How does a small protein grip a surface where an aromatic ring, greasy side chains, backbone polar groups and charges all lie close together? Covering the nonpolar parts is generally favorable, but any polar group buried along the way needs a partner to replace the water it loses. Here that surface belongs to thioredoxin, a small redox protein, and the binder is a 65-residue miniprotein. Nothing is measured in a lab: every structure and every outcome is a computed prediction.

Target: MSAVIITKDNFQQEVINSDKPVLLDFWAPWCGPCKMVSPIIDEIADEVFTLKVGKINVDEQQELAAEFKVMSIPTLAVVKGGVVVKKSVGAKSKADILDLVAQ

Starting binder: DEAERQFYVAHAPSLLESVKEDKRNGTFDPEVVRAARRFYEFFKRHGLDPEIAQIFKEYYERASQ

Modelled complex:
Amino acid sequence: MSAVIITKDNFQQEVINSDKPVLLDFWAPWCGPCKMVSPIIDEIADEVFTLKVGKINVDEQQELAAEFKVMSIPTLAVVKGGVVVKKSVGAKSKADILDLVAQ
Amino acid sequence: DEAERQFYVAHAPSLLESVKEDKRNGTFDPEVVRAARRFYEFFKRHGLDPEIAQIFKEYYERASQ
Repeated sequence: MSAVIITKDNFQQEVINSDKPVLLDFWAPWCGPCKMVSPIIDEIADEVFTLKVGKINVDEQQELAAEFKVMSIPTLAVVKGGVVVKKSVGAKSKADILDLVAQ
Repeated sequence: DEAERQFYVAHAPSLLESVKEDKRNGTFDPEVVRAARRFYEFFKRHGLDPEIAQIFKEYYERASQ
């Protein structure tokens, strides 16, 4: 399953009301390191069927970025049962991201 | 609004790093250019950090040369 584009309009439905854990990738088009993380996020979305993967463009979703207190990008967040359980700042390897979501 | 101001203040350092990378490589990524103009306009309008604003202005103006 490919990553879902998350906006303020679908956030409640896709993230808060999700019956799966949600991995969120906060990014922007002008962010070089974000471009290195994005293909890894796509691989995880295709491989981990018990996980929903969403991408949030902070340029377009400034209120969502503020709600998650995202102060730099890339930032990854894990949401379980509508609650943020992990937040990790900076680019990460696939192995580190898989470890983040497993906890 | 507060979320918009927080966004520009928080992410200006990250955009600055992208601007510096472009300058080092002799490139002008269209996305970085567009963002630099937008950040400059917000910083100027709200009287924010004039030094970083000037860097963004010089960068996107040079891109148009």

The site spans target loops, including P29 to C31, V58, D59 and M71 to I73, and helical residues such as K35, Q62, E63 and A66. The binder meets it mainly with its first and second helices. Every mutation is in the binder, and each candidate is built from and compared with the running best, initially the starting design.

Problem: F7, in the first helix, rests against target V58, D59 and Q62. Is F7H predicted to make a better or a worse binder?

Solution: A better one, and it becomes the running best. Histidine keeps those contacts and adds hydrogen bonds to D59 and the backbone of V58. Binder Q6 also reaches target A66, while binder H11 loses target V70. The new ring probably suits this partly polar patch because it can both cover it and hydrogen-bond to it.

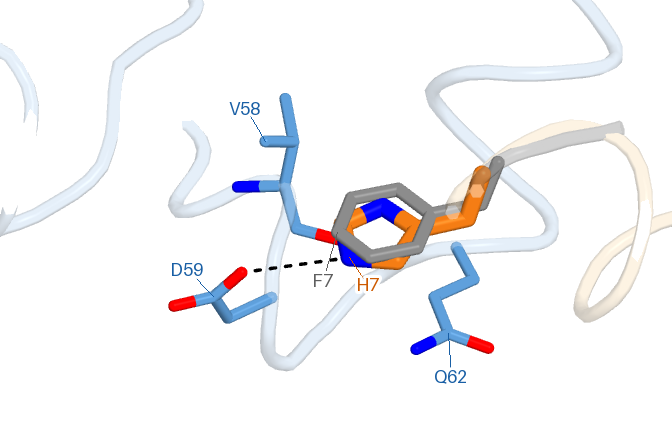
F7H beside target V58, D59 and Q62, with the old side chain gray, the new one orange and target residues blue. Each close-up shows one of several predicted models, with close polar atoms joined by dashes; a bond that most other predictions lack is treated as absent in the text.

Problem: Y8, next along the helix, only grazes target Q62. Is Y8F likely to harm binding?

Solution: No, it is likely neutral, and Y8 stays. Phenylalanine grazes Q62 too, which suggests that the tyrosine hydroxyl does little at this interface.

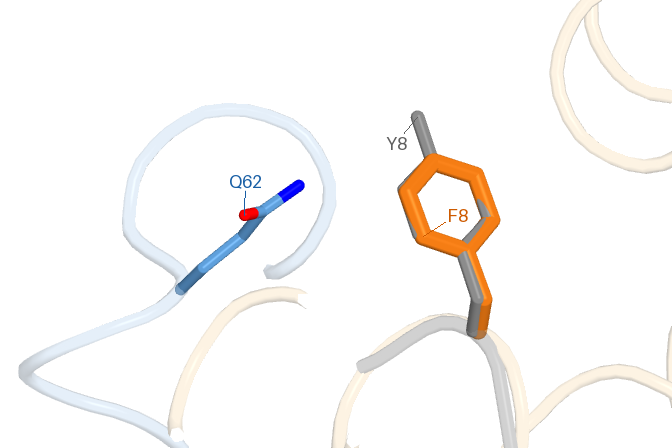
Y8F with target Q62.

Problem: S18, in the first helix, hydrogen-bonds to the backbone of target W30. Does S18F compromise predicted recognition of the target?

Solution: Yes, severely, so S18 stays. Phenylalanine finds no lasting contact. Binder S14 and V32 also lose W30, and binder H7 loses its bond to the V58 backbone. A bulky ring cannot replace the hydroxyl's hydrogen bond, and it may unsettle the surrounding fit.

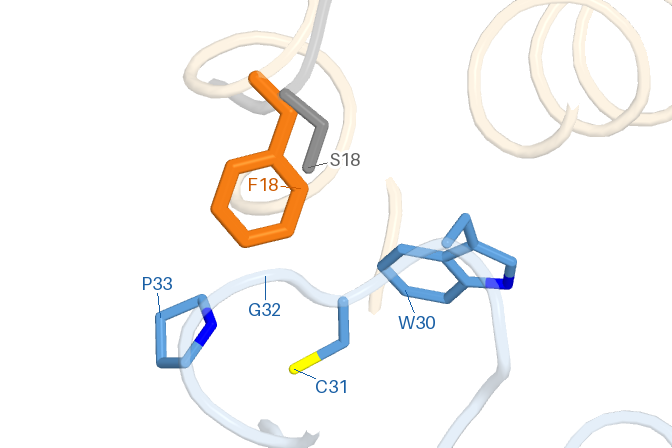
S18F with target W30, C31, G32 and P33.

Problem: L15, also in the first helix, leans on target W30. Does L15E make the modelled association less stable?

Solution: Yes, much less stable, and it is discarded. The binder can no longer be placed reliably, so no new contacts can be read. Plausibly, a carboxylate is costly to bury where leucine offered the tryptophan a nonpolar surface.

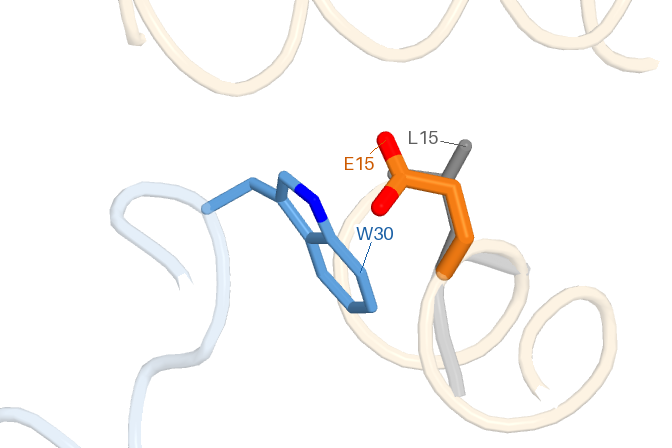
L15E near target W30, with the variant laid onto the earlier design's pose.

Problem: A3, early in the first helix, touches target E63. Would you expect A3V to give a better or a worse binder?

Solution: A better binder is predicted, and A3V joins F7H in the running best. Valine reaches target Q62 and A66 as well as E63, and binder H11 gains target V58. The extra methyl groups probably fill space against the target helix that alanine left open.

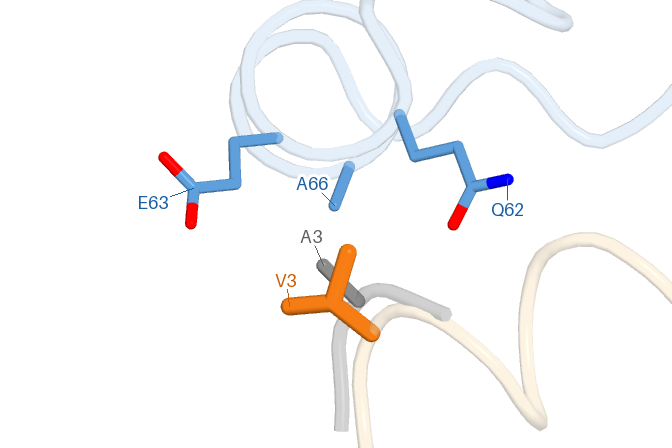
A3V with target Q62, E63 and A66.

Problem: S14, in the first helix, touches target W30, and D29, in a binder loop, forms a salt bridge with target K35. Are S14V and D29E together likely to harm binding?

Solution: No, they are likely neutral, and the running best is unchanged. V14 touches target W30, C31 and I73, and binder F39 gains W30, but E29 only brushes K35. Better nonpolar coverage may offset the lost salt bridge, or neither may matter much.

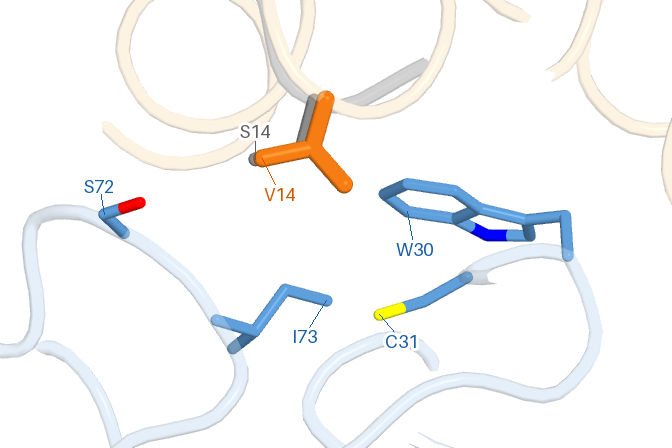
S14V with target W30, C31, S72 and I73.

Problem: Q6, in the first helix, now makes only glancing contact with target A66 and M71. Does Q6A compromise recognition in the prediction?

Solution: No, recognition is essentially unaffected, and Q6 stays. Alanine has no consistent contact with the target, so the glutamine's light touch seems dispensable.

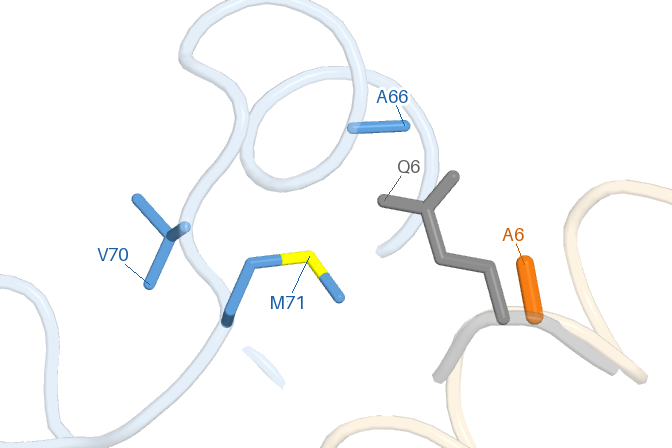
Q6A with target A66, V70 and M71.

Problem: A10, in the first helix, sits against target M71, and V32, in the second, against target W30. Do A10M and V32M together make the predicted association less stable?

Solution: Yes, far less stable, and neither is kept. Each methionine retains its predecessor's partner, and binder S18 gains a hydrogen bond to the backbone of target G32. These contacts do not explain the decline. Longer side chains may fit poorly, but this pair cannot show which is responsible.

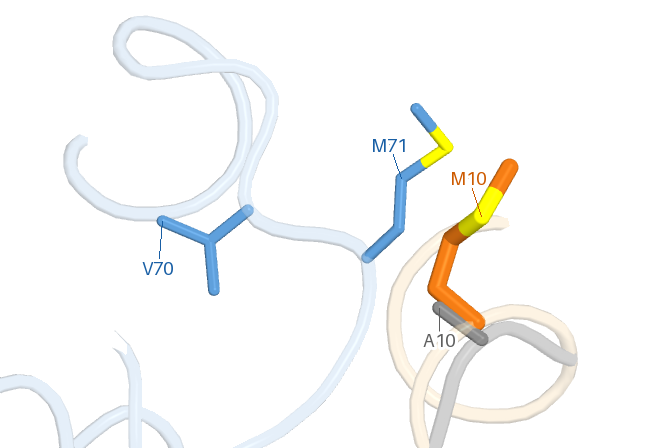
A10M with target V70 and M71.

Problem: E31, in the second helix, lies against target P29 and W30. Is E31D predicted to improve or worsen the binder?

Solution: Neither; it stays comparable, and E31 remains. The shorter aspartate keeps P29, loses W30 and forms a salt bridge with target K35, apparently an even trade.

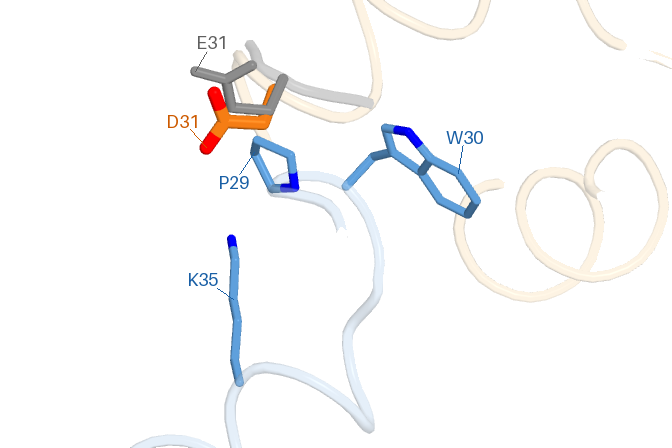
E31D with target P29, W30 and K35.

Problem: A35, in the second helix, nestles against target W30. Is A35D likely to harm binding?

Solution: Yes, it is likely very harmful, and A35 stays. The prediction yields no trustworthy arrangement of the complex. Aspartate would presumably press a charge against the tryptophan, and repulsion from target D59 might add to the cost.

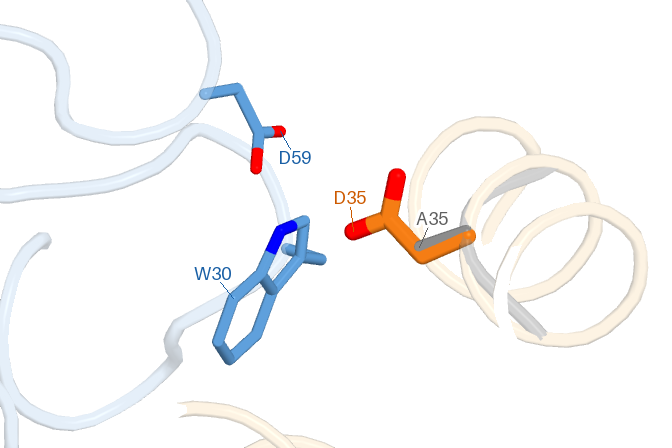
A35D near target W30 and D59, with the variant laid onto the earlier design's pose.

Problem: Binder L15 and V32 touch target W30 from different helices. Do L15I and V32M together compromise predicted recognition?

Solution: Yes, badly, and both are dropped. The new residues still touch W30, but binder H7 loses its bond to the target V58 backbone, H11 loses V58, and A10 loses target M71. Changing the shapes around the tryptophan may displace the first helix. V32M has now appeared in two much weaker predictions, making it a suspect, though it is never tested alone.

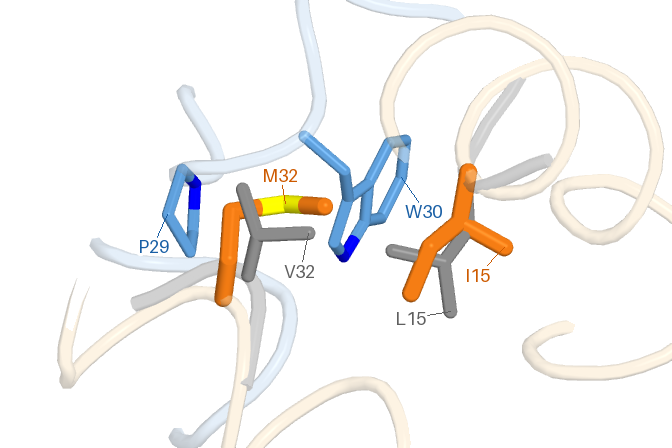
V32M and L15I with target P29 and W30, with the old binder laid onto the new pose.

Problem: Binder D29 forms its salt bridge with target K35, and binder V32 contacts target W30. Do D29I and V32T together make the modelled association less stable?

Solution: Yes, it becomes less stable, so the running best stands. I29 and T32 hardly reach those partners. Isoleucine cannot pair with a charge, and threonine puts a hydroxyl where valine had a methyl group. Either change could account for the loss.

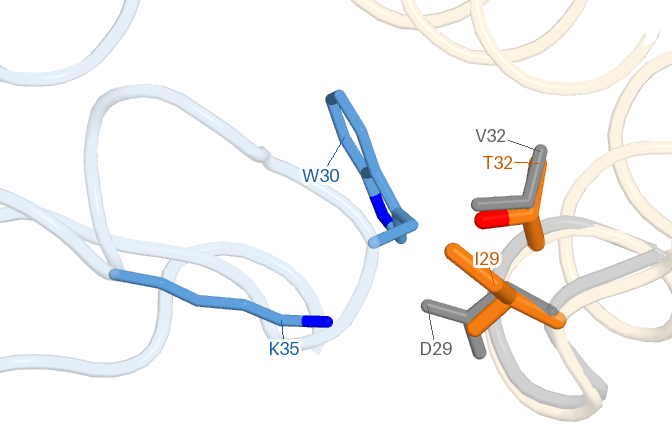
D29I and V32T with target W30 and K35.

Problem: In the second helix, E31 touches target P29 and W30, while R38 forms a salt bridge with target D59. Should we expect a better or a worse binder from E31Y with R38N?

Solution: A worse binder is predicted, and neither is kept. Tyrosine preserves the P29 and W30 contacts, but the short, neutral asparagine has no stable partner. The missing salt bridge is the likelier cause, although the tyrosine cannot be cleared.

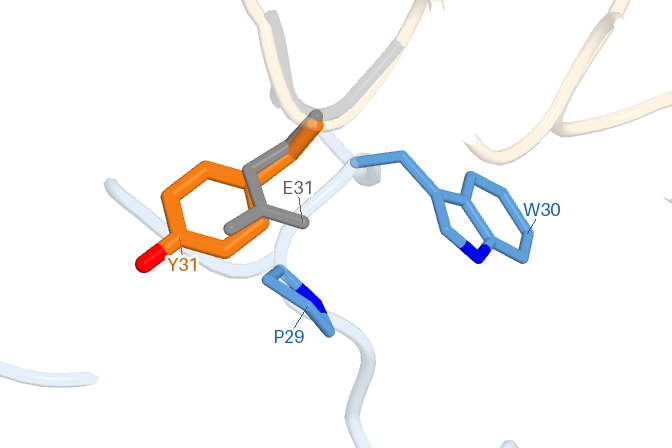
E31Y with target P29 and W30.

Problem: In the first helix, H11 contacts target W30, V58 and S72, and S14 contacts W30. Are H11L and S14V together likely to harm binding?

Solution: No, they are likely beneficial, and both enter the running best. L11 keeps the histidine's partners and adds target I73, V14 touches W30 and S72, and binder F39 gains W30. Nonpolar side chains probably suit this largely greasy patch better than polar ones. S14V gave no net gain alongside D29E, which hints that leucine matters, but neither mutation is isolated.

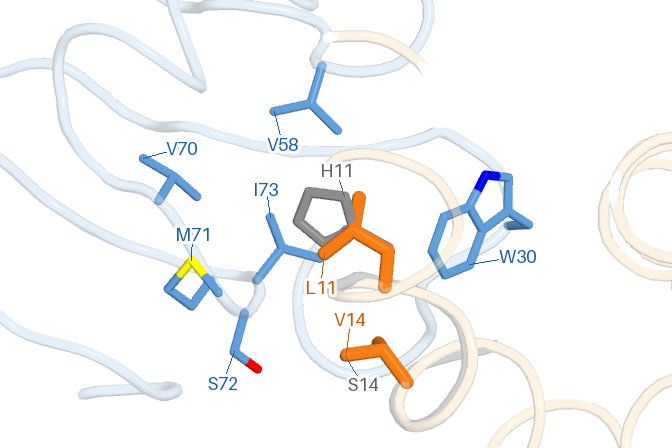
H11L and S14V with target W30, V58, V70, M71, S72 and I73.

Problem: Binder A10 still rests against target M71. Does A10F compromise predicted recognition?

Solution: No, recognition is about the same, and A10 stays. Phenylalanine touches M71 without finding new partners. This position evidently tolerates bulk, which points further, though inconclusively, toward V32M as the trouble in the A10M and V32M pair.

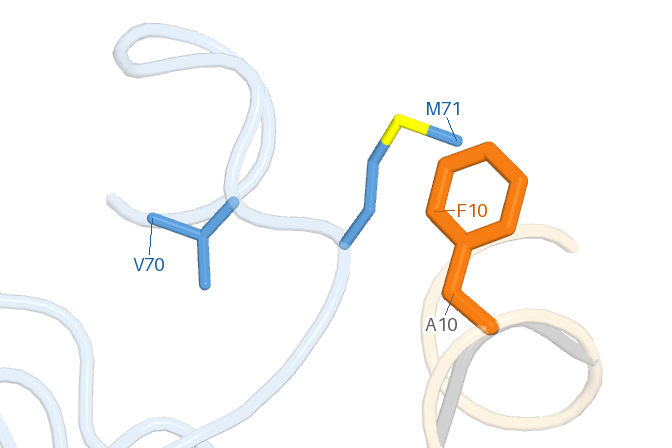
A10F with target V70 and M71.

Problem: Binder L11 sits among target W30, V58, S72 and I73. Does L11W make the computed association less stable?

Solution: Yes, far less stable, and L11 stays. Tryptophan adds target V70 and M71, but binder V3 loses target A66, H7 no longer rests on V58, and A10 loses M71. The large ring probably wedges the helix away, gaining contacts at its neighbors' expense.

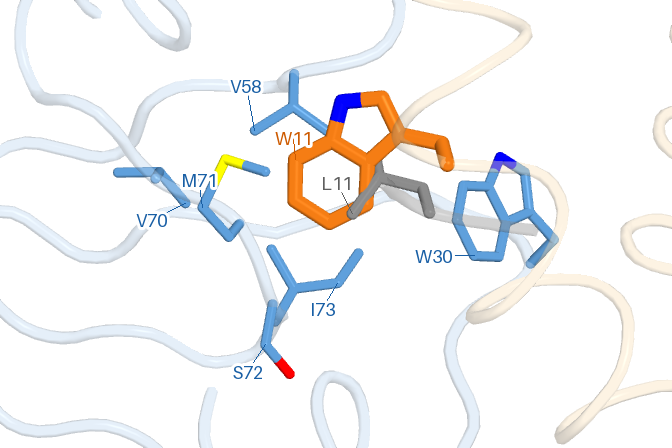
L11W with target W30, V58, V70, M71, S72 and I73.

The best design overall carries A3V, F7H, H11L and S14V. It is predicted to be far better than the start, and its interface is modelled with confidence.

Final binder: DEVERQHYVALAPVLLESVKEDKRNGTFDPEVVRAARRFYEFFKRHGLDPEIAQIFKEYYERASQ

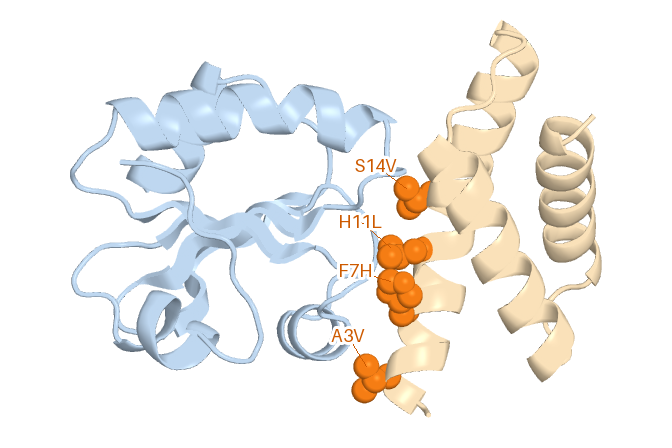
The final complex, with the target pale blue, the binder pale orange and the side chains that differ from the start as orange spheres.

The predictions favor a close-fitting, mostly nonpolar cradle for target W30, built from binder L11, V14, L15, V32, A35 and F39, with S18 hydrogen-bonding to that tryptophan's backbone. Along the first helix, they favor histidine at position 7 to bond with target V58 and D59, and valine at position 3 to cover target Q62, E63 and A66. Keeping the salt bridges from binder R38 to target D59 and binder D29 to target K35 looks prudent, though the evidence comes only from paired mutations.

Binder positions 6, 8, 10 and 31 each accept a substitution with little predicted effect. The changes to avoid are acidic side chains at 15 or 35, tryptophan at 11, phenylalanine at 18 and, less certainly, methionine or threonine at 32.